Reshaping a nanobody against a nuclear transport factor 2 family protein

The starting design was a nanobody modeled with its three binding loops, the CDRs, against a nuclear transport factor 2 family protein from Cytophagales.

Target sequence: MSALAIQQTIETYINAYNNFDVEGMVAQLHPEIEFENVADGEITLSLKGLDAFKAQAQDATKYFTKREQKITQLTIVNNTAEAQLDYTAIVAIDLLNGLKAGDKLDLKGKSVFTFEDGKILKLQDYS

Starting nanobody, numbered sequentially rather than by an antibody scheme: QVQLQESGGGLVQAGGSLRLSCAASGRTSSIVAIGWFRQAPGKEREFVATILGSGGTTQYTDSVKGRFTISRDNAKNTVYLQMNSLKPDDTAVYYCAAAVNVGVSYKSEFGYHYWGQGTQVTVSS

CDR1 and CDR2 made backbone hydrogen bonds to the target loop carrying L96 and N97. CDR3 lay across the target's strand residues E42 to L47 and its helix from Q56 to Y63. All structures and binding effects here were computed, and none was tested by experiment. Each design was built from, and compared with, the best so far, called the reference.

The first design was L52I/Y106W. In CDR2, L52 had packed on target I93 and shared a backbone hydrogen bond with L96, while Y106 in CDR3 had rested on target Y63. It ranked far worse, with no reliable binding pose. Altered branching or a larger ring may have spoiled the fit, but the two cannot be separated.

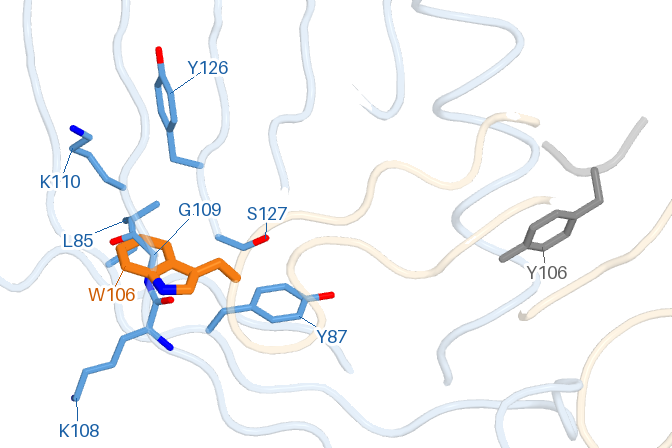
Y106W laid onto the earlier pose, with target Y87, K110 and Y126; the old side chain is gray, the new one orange and target residues blue. In every panel, a dashed line is a polar contact in that particular model; a bond that most other predictions lack is treated as absent in the text.

Next came G103M/Y114H, both in CDR3. G103 had grazed target A60, Y63 and F64, and Y114 had brushed target E42. Predicted binding was greatly reduced, and no convincing pose emerged. Methionine may have crowded the space that glycine left open, though the histidine could also have contributed.

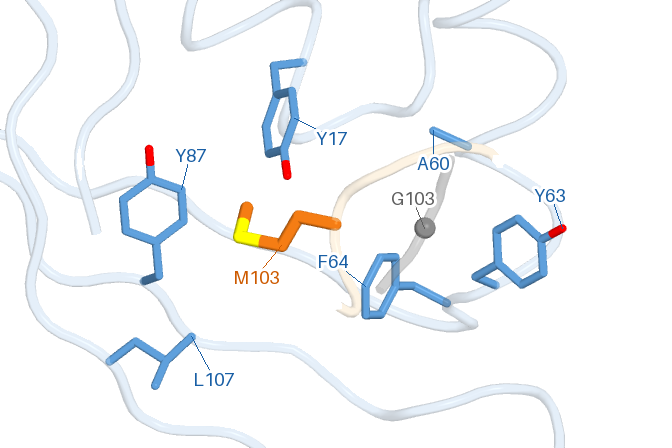
G103M with target A60, Y63 and F64.

S105D changed a CDR3 serine that had hydrogen-bonded to target D59 and, through its backbone, to Q56. The substitution was predicted to impair binding. Aspartate still lay against D59, but both bonds were gone, and the neighboring negative charges probably repelled each other.

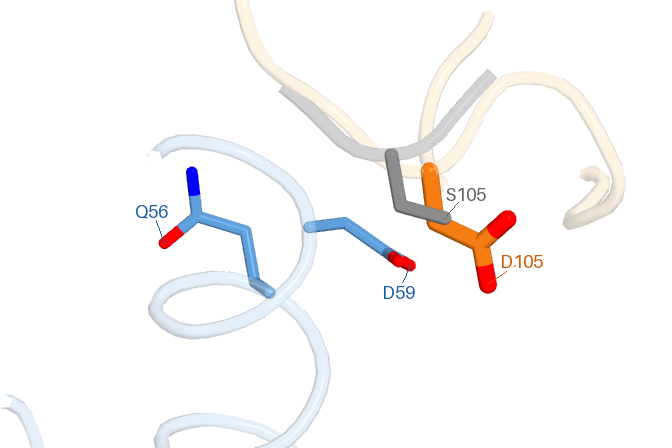
S105D with target Q56 and D59.

G103L placed a leucine where glycine had skimmed the target helix at A60 and Y63. The design ranked much worse and had no dependable pose. Since it was the only change, the loop appears to need glycine's small size or backbone freedom here.

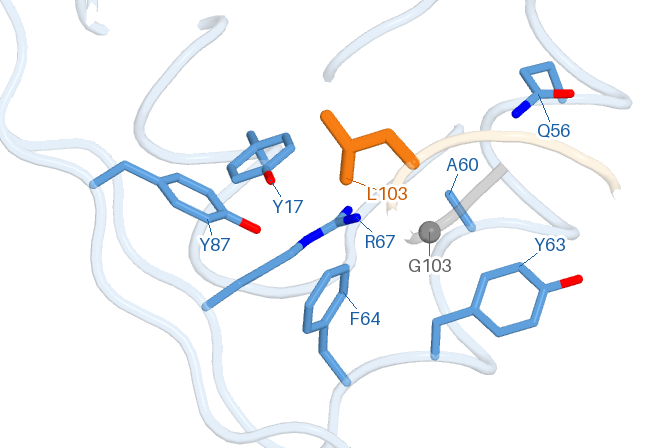
G103L with target A60, Y63 and F64.

F110T removed a CDR3 ring that had packed on target L47. Predicted binding was essentially unchanged, and the reference stayed. Threonine only brushed target L45, L47 and Q56, suggesting that the ring had contributed little.

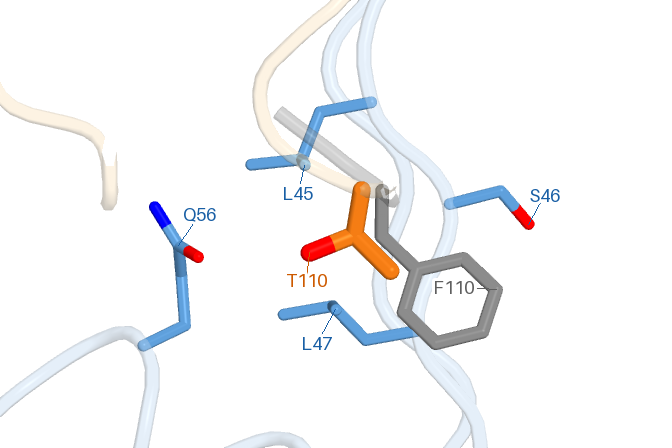
F110T with target L45, L47 and Q56.

N101G/G103I altered CDR3 twice. N101 had hydrogen-bonded to target N37 and to both side chain and backbone of T44, while G103 had sat beside target A60. The pair was predicted to impair binding severely, leaving no trustworthy pose. Losing the amide could have hurt, but so could filling position 103, as leucine had shown.

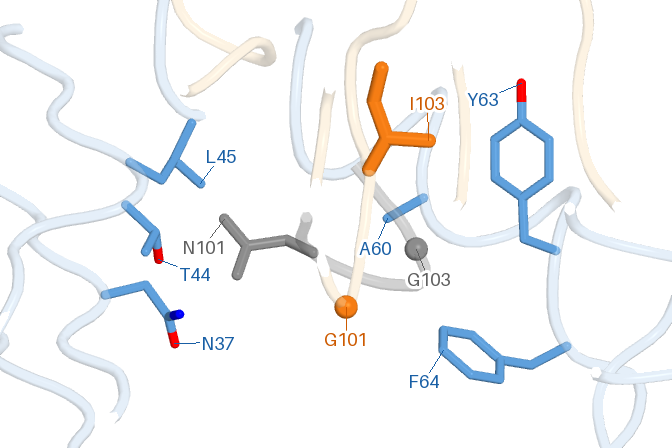
N101G/G103I laid onto the earlier pose, with target N37, T44, A60 and Y63.

In S54D/F110N, the CDR2 serine had hydrogen-bonded to target K100, and the phenylalanine had leaned on target L47. This design ranked better and became the reference. D54 lost the bond and only grazed target L96, while N110 kept the packing on L47. These contacts do not explain the gain, and neither substitution can be credited alone.

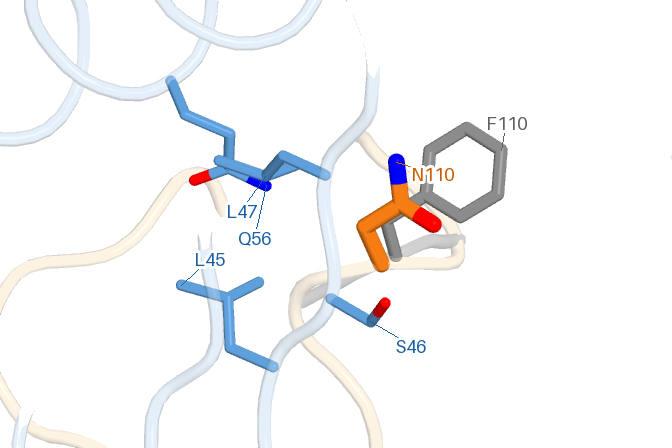
F110N with target L45, L47 and Q56.

On that background, G103W put the largest side chain where glycine had lightly met target A60, Y63 and F64. The design was predicted to bind far more weakly. Tryptophan packed on target F64 and L107, and binder Y106 reached target L95, but binder N101 lost its bond to the target's T44 backbone. Making room for the ring probably distorted CDR3, outweighing the added packing.

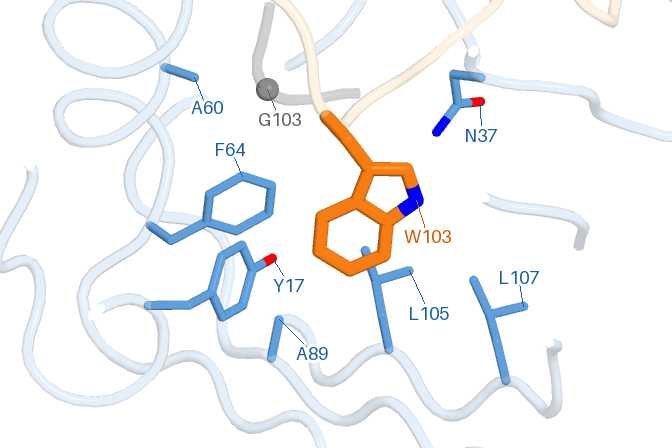
G103W with target A60, F64 and L107.

Y106F removed the hydroxyl from the tyrosine resting on target Y63. Predicted binding fell sharply. The ring still packed on Y63, although binder L52 lost a contact it had made with target L95 in the reference. The hydroxyl may help position the loops, but the contacts do not account for so large an effect.

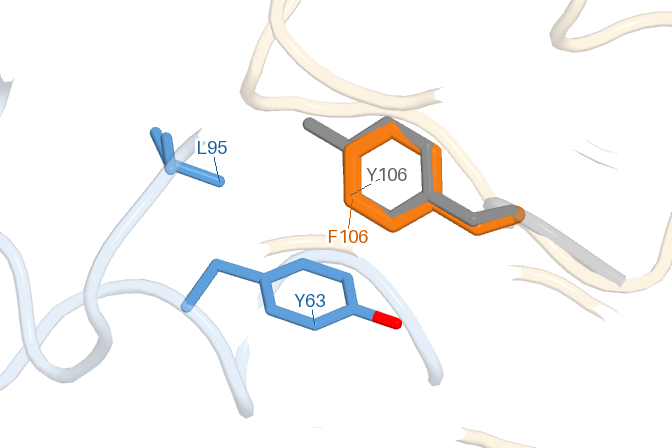
Y106F with target Y63 and L95.

G53V added a branched side chain in CDR2, where glycine had skirted target D94, L95 and L96. It ranked far worse, and the modeling found no credible pose. Valine probably obstructed the close approach that lets neighboring L52 pair with the target backbone.

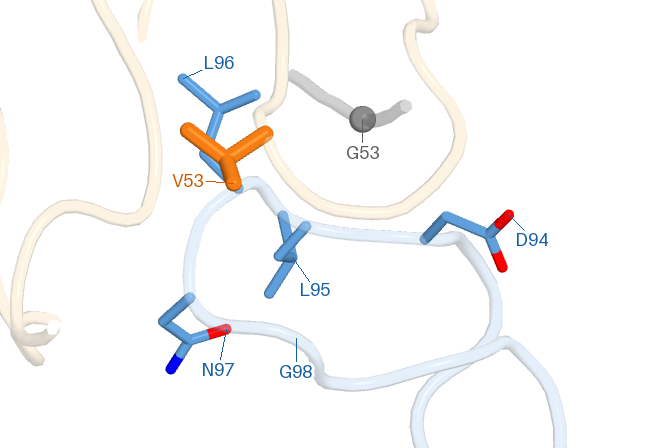
G53V laid onto the earlier pose, with target D94, L95 and L96.

Y106H offered target Y63 a smaller, more polar ring in place of tyrosine. Predicted binding was much reduced, with no reliable pose. Taken with the phenylalanine result, this suggests that the site needs tyrosine's particular combination of ring and hydroxyl.

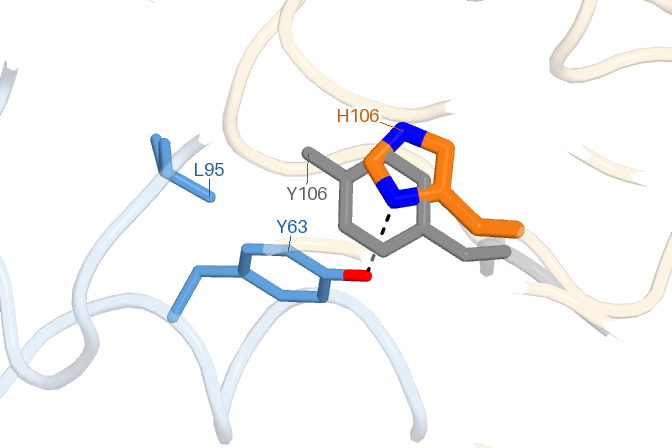
Y106H with target Y63 and L95.

L52S shortened the CDR2 leucine that had packed on target I93 and L95 and bonded to the L96 backbone. The design was predicted to bind much more weakly. Serine kept the backbone bond but lost both packing contacts, so covering that hydrophobic patch seems to matter in its own right.

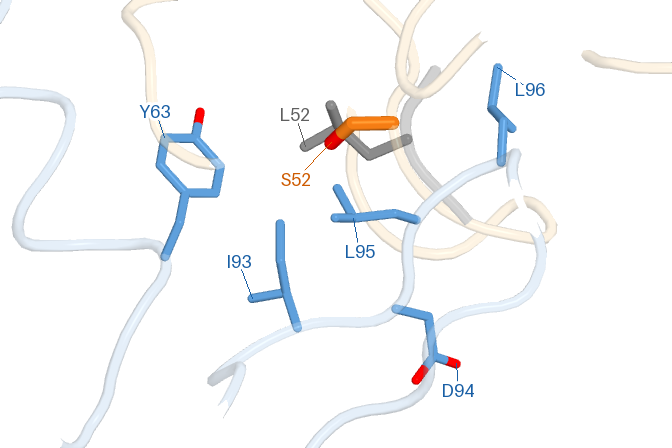
L52S with target I93, L95 and L96.

I51L shifted the branch point of a CDR2 side chain that had only just reached target L96. It was predicted to improve binding and was carried forward as the new reference. Leucine now packed on L96, as binder I34 and R72 did. Branching farther from the backbone probably completed a snugger seat for that target side chain.

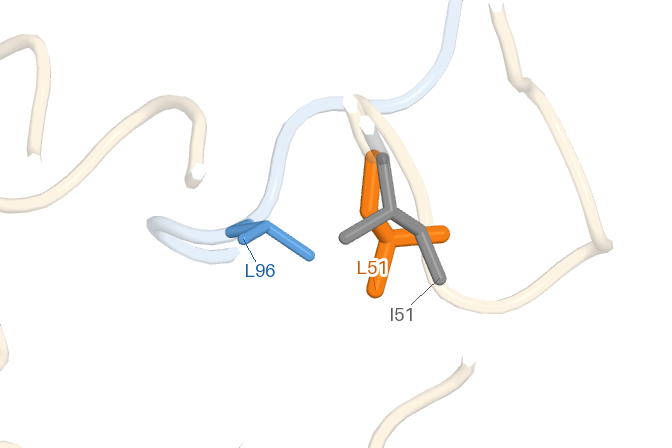
I51L with target L96.

V32Q/V100L replaced two valines. V32 in CDR1 had packed on target N97 and bonded to the L96 backbone, and V100 in CDR3 had packed on target T44. The design ranked much worse and lacked a convincing pose. Either longer side chain might have overfilled a close contact.

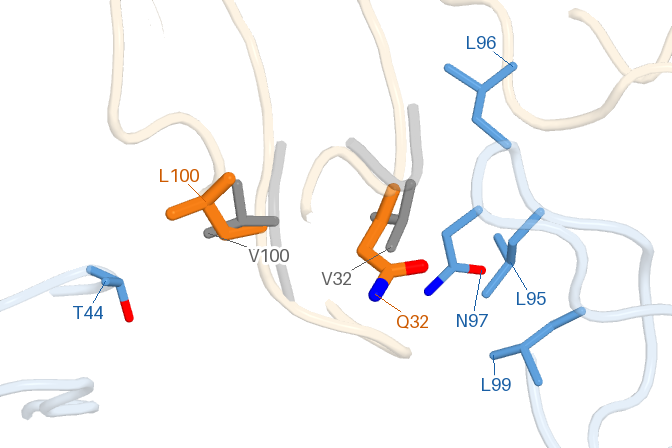
V32Q/V100L with target T44, L96 and N97.

S105M exchanged the serine bonded to target Q56 and D59 for a long nonpolar residue. A large loss of binding was predicted. Methionine packed on target A55, Q56 and D59 and kept the backbone bond to Q56, and binder G103 gained one to Q56 too. The bond to D59 vanished, however, as it had with aspartate, which points to the serine hydroxyl as the valuable feature.

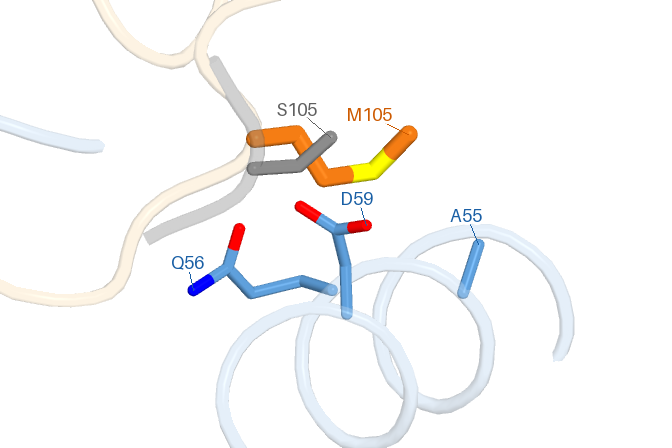
S105M with target A55, Q56 and D59.

N110R/G111N enlarged adjacent CDR3 residues, of which N110 had packed on target L47 and G111 had grazed target L45. Predicted binding was greatly reduced. Arginine still packed on L47, and new hydrogen bonds joined binder N111, Q1 and L52 to target Q56, E42 and L95, respectively. The contacts leave the loss unexplained, though the added charge or the missing glycine could be responsible.

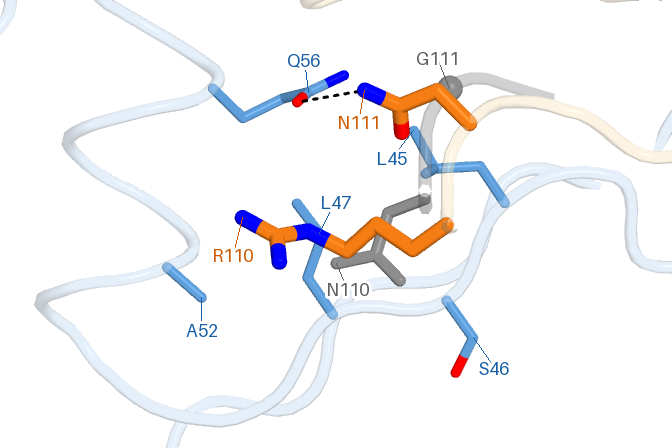
N110R/G111N with target L45, L47 and Q56.

S108D put a negative charge on a CDR3 position with no consistent target contact. It ranked about level with the reference and was not kept. Aspartate merely brushed target Q56, as might be expected at the rim of an interface.

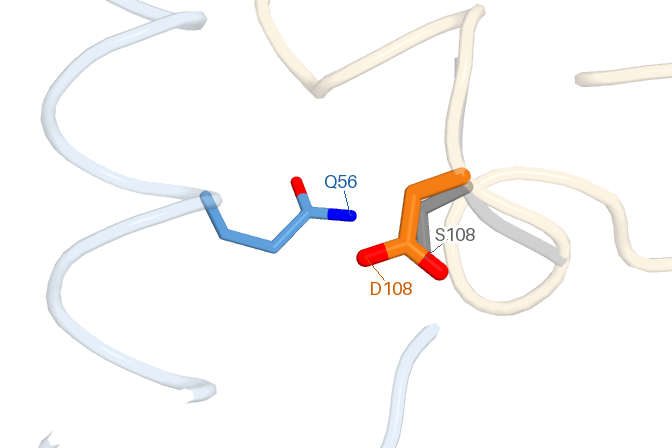
S108D with target Q56.

The best design overall was therefore I51L/S54D/F110N. It was predicted to bind more tightly than the starting nanobody, with moderate confidence in its modeled interface.

Final sequence: QVQLQESGGGLVQAGGSLRLSCAASGRTSSIVAIGWFRQAPGKEREFVATLLGDGGTTQYTDSVKGRFTISRDNAKNTVYLQMNSLKPDDTAVYYCAAAVNVGVSYKSENGYHYWGQGTQVTVSS

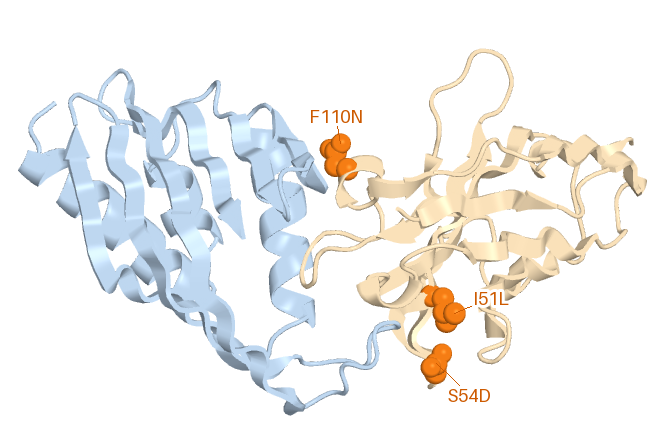
The final complex, with the target pale blue, the binder pale orange and side chains that differ from the start as orange spheres.

For this target, the predictions favor a binder that grips the I93 to N97 loop, with backbone hydrogen bonds from binder I31, V32 and L52 and leucines at 51 and 52 for hydrophobic packing. Along the target helix, they favor serine at binder position 105 facing D59 and tyrosine at 106 against Y63. Binder N101 and H113 supplied hydrogen bonds to the target strand around T44, and V102 packed on target F64 and L95, though none was tested alone. Positions 108 and 110 tolerated some small polar residues.

The predictions argue against replacing binder glycines 53 and 103 with bulkier residues, placing an acid beside target D59, or swapping binder Y106 for another ring. Extra contacts alone were a poor guide, since several designs gained them and still ranked far worse.